# Reading a nanobody interface, one substitution at a time

The starting design is a 121-residue nanobody that sits against helices and neighbouring loops of its target, 7,8-dihydroneopterin aldolase from Gammaproteobacteria.

Target: MSDNVFIENIPTQAVIGVHTFEKAAAQKLLVSVEMATDIRQAAETDDIQYALDYDAISRFIDEFVRASRYALLEALAENLAAALFANFAMQSITLRLQKPGAITYTQQVGLLIHRQRPQD

Starting binder: DVQLQESGGGSVQAGGSLTLSCTASGLFVRRAIMGWYRQAPGKERELIATILDNGGTIYKDSVQGRFIITRDNTGDNTKSTVTLQMNRLKPEDTAVYYCNTASPYTYRATWGQGTRVTVSS

Predicted complex (target, then binder):
Amino acid sequence: MSDNVFIENIPTQAVIGVHTFEKAAAQKLLVSVEMATDIRQAAETDDIQYALDYDAISRFIDEFVRASRYALLEALAENLAAALFANFAMQSITLRLQKPGAITYTQQVGLLIHRQRPQD
Amino acid sequence: DVQLQESGGGSVQAGGSLTLSCTASGLFVRRAIMGWYRQAPGKERELIATILDNGGTIYKDSVQGRFIITRDNTGDNTKSTVTLQMNRLKPEDTAVYYCNTASPYTYRATWGQGTRVTVSS
């Protein structure tokens, strides 16, 4: 168990799917991320250089998802997680992707993954 | 393990062009996210262009419209080559440029050794 920073319900969009009609237009997505990091040094120093920059992370997620064209949410999530580890210092990621017909209908799907930064 | 070879750096006058190349070798490299970063002296490394395995691209605002990232995954499936065409270069583009891969299978990132680009006024 560790301290976590989280960002919920980042509104974004991506082309996702295997069918021609799915590839014709971007679909709305909500992305939530929970990230393990040790917050004590940031808290002790009150210095932003020791903290995860949630504004930068949110922008990165939005830009990545908007540029993506994966067939499956699973592939989008895996690639987004890999990109986050490459660009930010979090030790683990819990990533949730939702298609937000959430208030509306049965075609809603969501994905939740948990991933650890590789050690070595 | 992934190996990276970068090339194409050098010196050019403002307004000129350079092309950087990065070839990644290894298992599943064509599924990796690849990108170009740069680091000017005394500054933090910044992501300037990303290309996804399916060809989607992301550019930092400061290079949008001037830099073009492309990817060639044809041929050998253990290699992927990414090219950064840099046009209308400005002195502010002077930096060491690094190629990077990020694997969705291992979550490891691999970095190139860097290639220097110098743009003189």

The binder's CDR1 and CDR2 loops gather around target F64, while CDR3 lies along the helix bearing target A82 and reaches the C-terminal tail. Numbering is sequential along each chain, with no antibody scheme. All structures and binding effects here are predicted, not measured.

Each mutant is built on, and compared with, the best design so far, called the incumbent.

## 1. S103->N

Problem: Binder S103, in CDR3, grazes target A82. What does S103->N do to affinity?

Solution: It reduces predicted affinity. N103 grazes A82 too, so the contacts leave the loss unexplained.

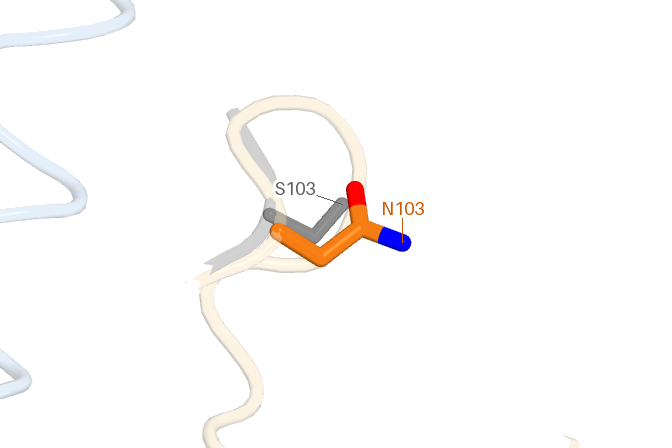
S103->N is shown with the old side chain gray and the new orange; target residues, blue in close-ups, are too distant to appear here. Throughout, dashed lines are the polar contacts of just the one model drawn; only those that persist from model to model count as bonds in the text.

## 2. R108->N

Problem: In CDR3, binder R108 rests on target P118, hydrogen-bonds to the Q119 backbone and forms a salt bridge with D120. Evaluate the effect of R108->N.

Solution: Predicted affinity falls sharply, and the binder cannot be placed reliably. Asparagine probably lacks the reach and charge to hold the target's tail.

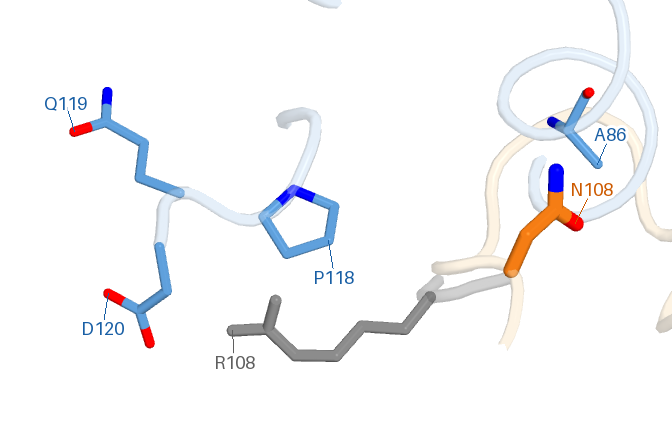
R108->N is overlaid on the earlier pose beside target A86, P118, Q119 and D120.

## 3. Y107->K

Problem: Binder Y107, in CDR3, hydrogen-bonds to target E78 and R115 and lies against A81, A82, F85, R115 and P118. Does Y107->K make the binder stickier?

Solution: No, it is predicted to be about equally sticky, and the incumbent stays. K107 finds no lasting contact, but the binder sits differently, so the tie says little about lysine's fit in the original site.

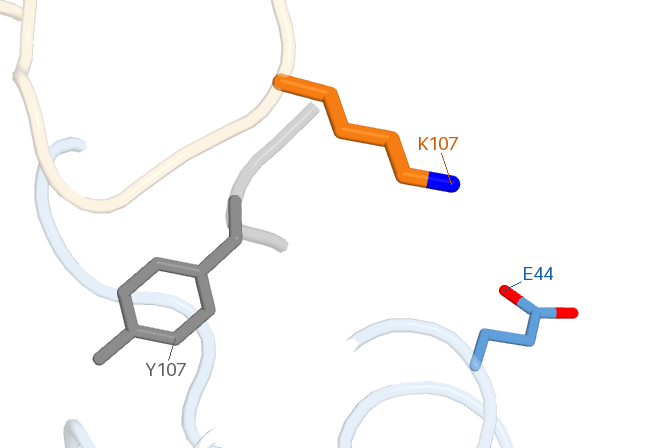
Y107->K appears near target E44, with the old binder laid onto the new pose.

## 4. N54->D

Problem: Binder N54, in CDR2, hydrogen-bonds to the backbone of target R69. Were the binder to carry N54->D, how would it fare?

Solution: Likely worse than the incumbent. D54 keeps the bond and also leans on R69, but binder I33 loses touch with target A83. The added charge may be costly to shield from water.

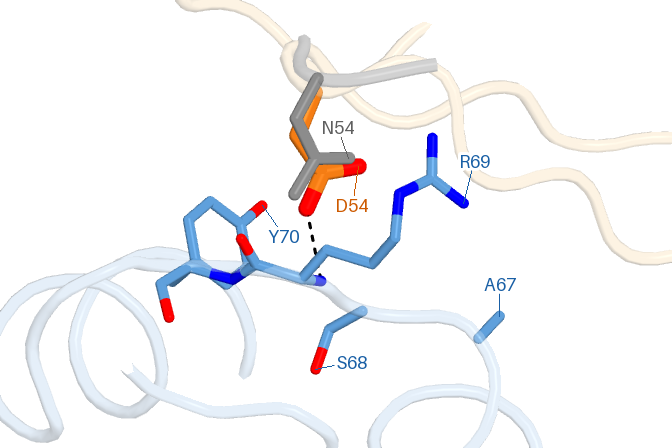
N54->D is shown with target A67, S68, R69 and Y70.

## 5. R108->W

Problem: Binder R108 engages target P118, Q119 and D120. Predict how R108->W affects complex formation.

Solution: It is predicted to be strongly disfavoured, with no dependable pose. A small neutral replacement and a large one both fail, suggesting that arginine's charge and flexible reach matter more than bulk.

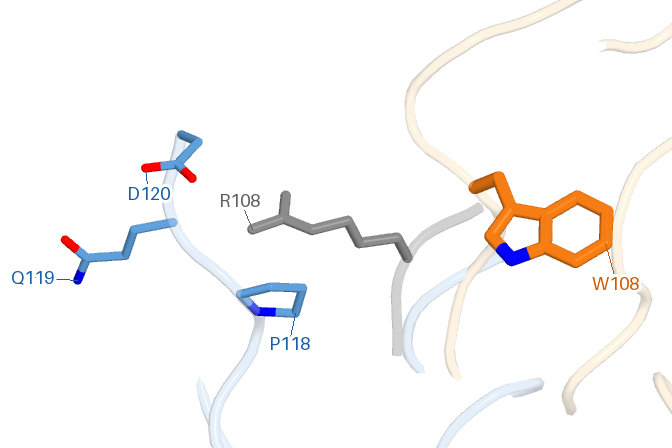
R108->W is overlaid on the earlier pose beside target P118, Q119 and D120.

## 6. I33->T

Problem: Binder I33, in CDR1, presses against target F64, N79 and A83. Suppose we introduce I33->T: what happens to binding?

Solution: Predicted binding increases, and this mutant becomes the incumbent. T33 only brushes target F64, Y70 and N79, and binder L47 leaves target F60. Lighter contact does not explain a gain, though a smaller, polar side chain may sit more comfortably near N79.

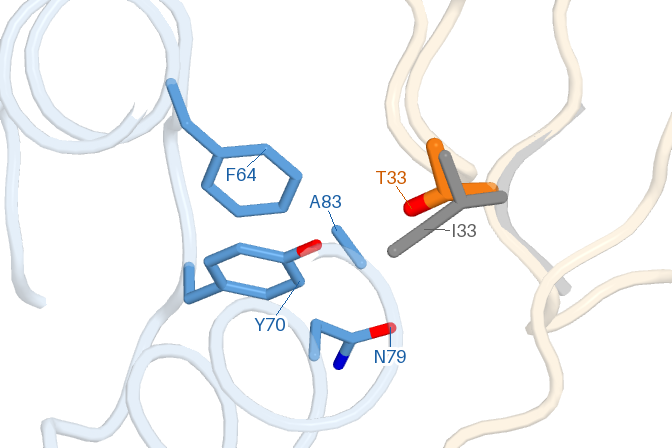
I33->T is shown with target F64, Y70, N79 and A83.

## 7. Y107->W

Problem: Binder Y107 combines ring packing with hydrogen bonds to target E78 and R115. What does Y107->W do to affinity?

Solution: It lowers modelled affinity. W107 retains target A81, A82, F85 and P118 but loses E78 and R115. Elsewhere, hydrogen bonds from binder Y37 to target N87 and binder R108 to target Q119 disappear, as does packing between binder A109 and target A86.

Binder L47 now meets target N87, and binder D61 pairs with target R59. The larger ring probably nudges the whole interface out of position.

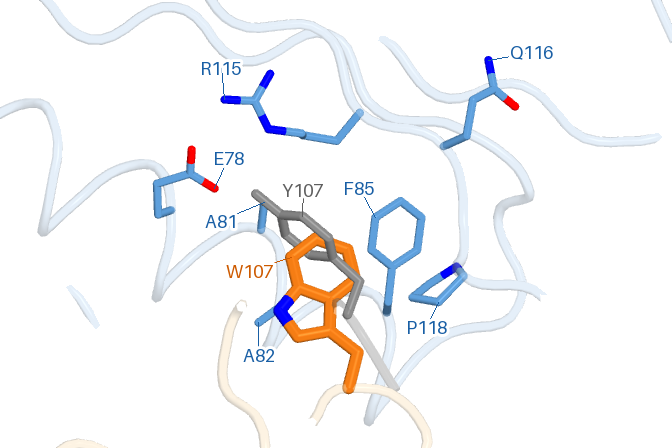
Y107->W is shown with target E78, A81, A82, F85, R115, Q116 and P118.

## 8. Y107->F

Problem: Y107->F removes the binder hydroxyl that can bond to target E78 and R115. Evaluate its effect on affinity.

Solution: Computed affinity increases, and the substitution joins I33->T in the incumbent. F107 nestles against target E78, A81, A82, F85, R115 and P118 without either hydrogen bond. The ring's fit seems to be what counts, and the hydroxyl's bonds may not have repaid the cost of leaving water.

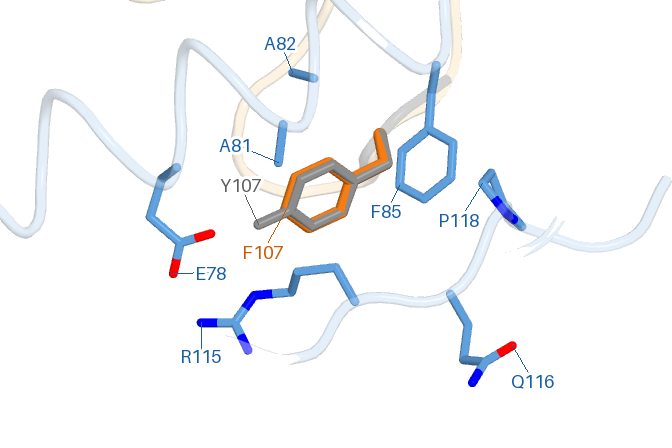
Y107->F is shown with target E78, A81, A82, F85, R115, Q116 and P118.

## 9. A109->T

Problem: Binder A109, in CDR3, rests against target A86. Does A109->T make the binder stickier?

Solution: Yes, it is predicted to be stickier, and the substitution is kept. T109 still meets A86, and the hydrogen bond from binder N54 to the target R69 backbone, which had lapsed, returns. Branched threonine may steady CDR3 and so the binder's seating.

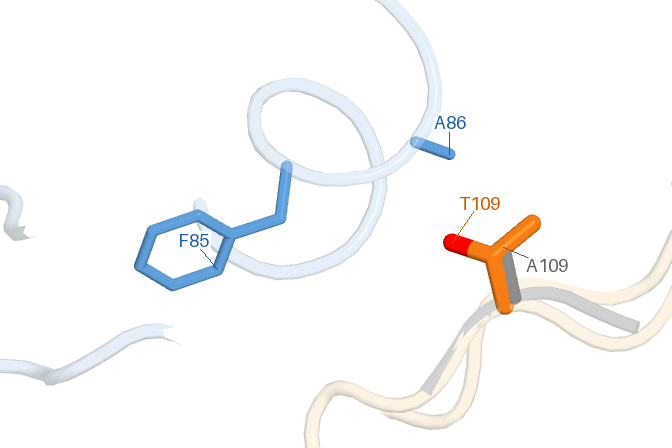
A109->T is shown with target F85 and A86.

## 10. L52->H

Problem: Binder L52, in CDR2, now lies against target F64, S68 and Y70. How would a mutant carrying L52->H fare?

Solution: Likely far worse than the incumbent, and no trustworthy pose emerges. A rigid, polar imidazole presumably suits this largely aromatic patch less well than leucine does.

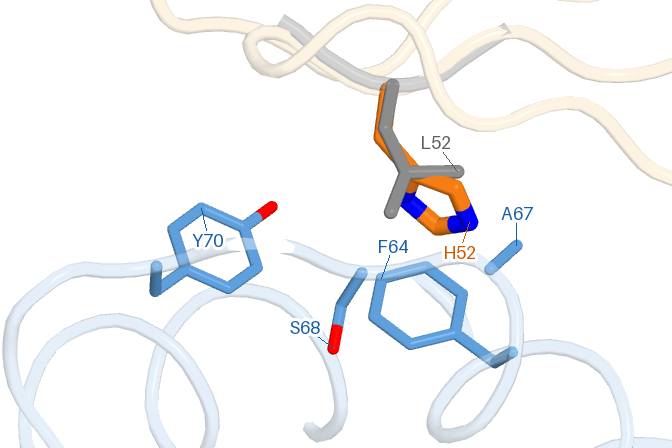
L52->H is overlaid on the earlier pose beside target F64, A67, S68 and Y70.

## 11. L52->I

Problem: L52->I moves the branch point of the binder side chain facing target F64, S68 and Y70. Predict the effect on complex formation.

Solution: It is predicted to be essentially unaffected, so leucine stays. I52 keeps F64 and Y70 and trades S68 for A67. This patch apparently accepts either aliphatic shape.

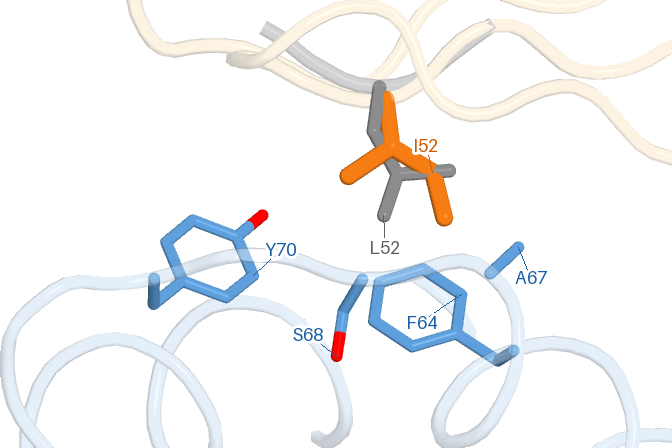
L52->I is shown with target F64, A67, S68 and Y70.

## 12. S103->I

Problem: Binder S103 still skims target A82. If we introduce S103->I, what happens to binding?

Solution: Predicted binding decreases. I103 also just skims A82. Binder D61 gains a salt bridge to target R59, but binder L52 loses target Y70 and binder N54 loses its bond to target R69. Since asparagine also does worse, the loop may need a small residue here.

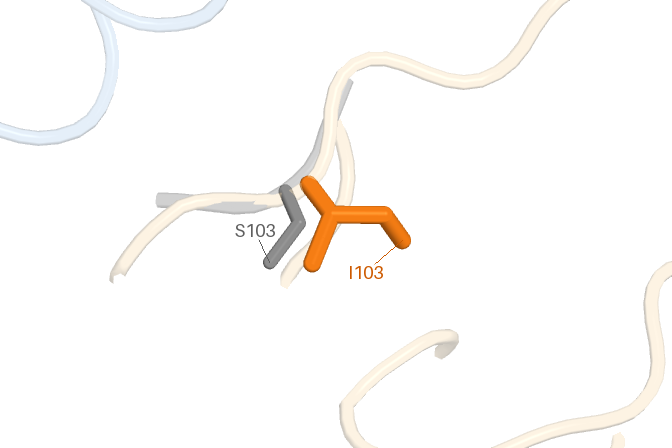
S103->I is shown with no target residue near enough to draw.

## 13. F107->S

Problem: Binder F107 fits among target E78, A81, A82, F85, R115 and P118. What does F107->S do to affinity?

Solution: It reduces expected affinity. S107 makes no stable contact. Binder R108 shifts its packing from target P118 to D120, binder P104 replaces A102 against target A82, and binder N54 loses its bond to target R69. Serine is probably too short to fill the ring's place.

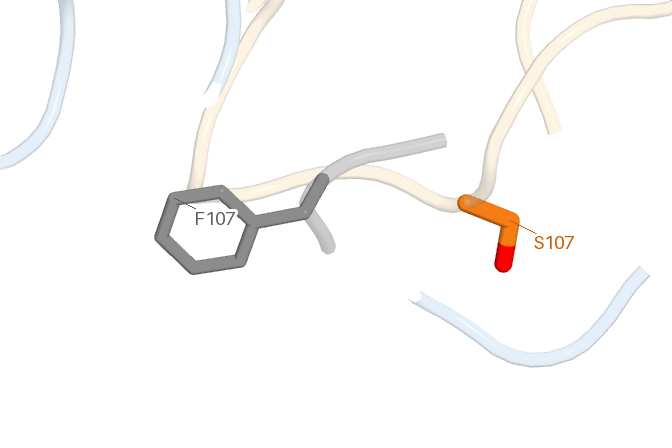
F107->S is shown with the old binder laid onto the new pose and no target residue near enough to draw.

## 14. G56->R

Problem: Binder G56, in CDR2, lightly touches target A67. Evaluate the effect of G56->R.

Solution: Predicted affinity drops steeply, leaving the binder's placement uncertain. Arginine may crowd the target helix, or the loop may need glycine's backbone freedom.

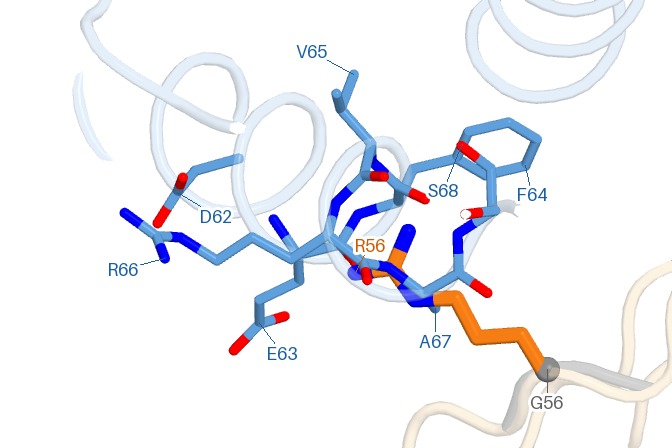
G56->R is overlaid on the earlier pose beside target residues D62 through S68.

## 15. N100->D

Problem: Binder N100, in CDR3, makes glancing contact with target A86. Does N100->D make the binder stickier?

Solution: No, it is predicted to be far less sticky, with no convincing pose. So faint a contact cannot explain this, but a partly buried negative charge might unsettle CDR3.

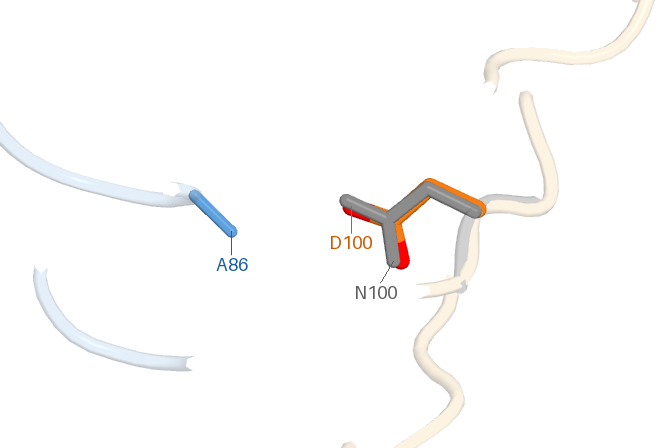
N100->D is overlaid on the earlier pose beside target A86.

## The resulting design

The best design carries I33->T + Y107->F + A109->T. It is predicted to bind far better than the start, and its interface is modelled with confidence.

Final binder: DVQLQESGGGSVQAGGSLTLSCTASGLFVRRATMGWYRQAPGKERELIATILDNGGTIYKDSVQGRFIITRDNTGDNTKSTVTLQMNRLKPEDTAVYYCNTASPYTFRTTWGQGTRVTVSS

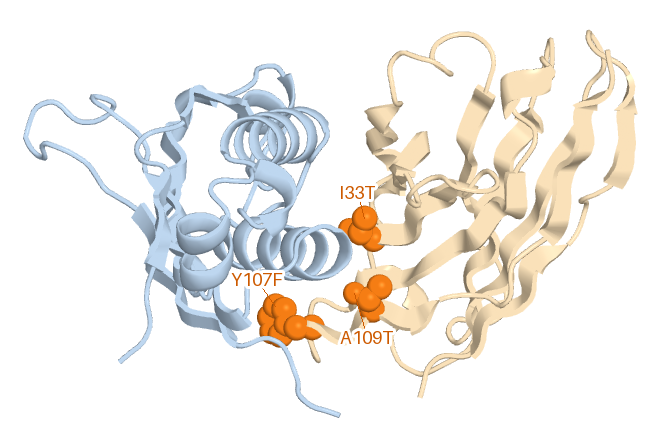
The whole final complex shows the target in pale blue, the binder in pale orange and the substituted side chains as orange spheres.

## What this target wants

In the binder's CDR3, the predictions favour phenylalanine at 107 between the target's helix and tail, arginine at 108 to pair with target D120, and threonine at 109 against target A86. Near target F64, they favour leucine or isoleucine at binder position 52 and threonine over isoleucine at 33.

Binder Y37 and D53 supply further hydrogen bonds, and L47, I58, A102 and P104 add packing, although no mutant tests these positions.

The predictions argue most strongly against replacing binder R108 with asparagine or tryptophan, and against histidine at 52, arginine at 56 or aspartate at 100. They also disfavour aspartate at 54, tryptophan or serine at 107, and larger residues at 103. Even binder positions that scarcely meet the target, such as 56, 100 and 103, can be costly to change.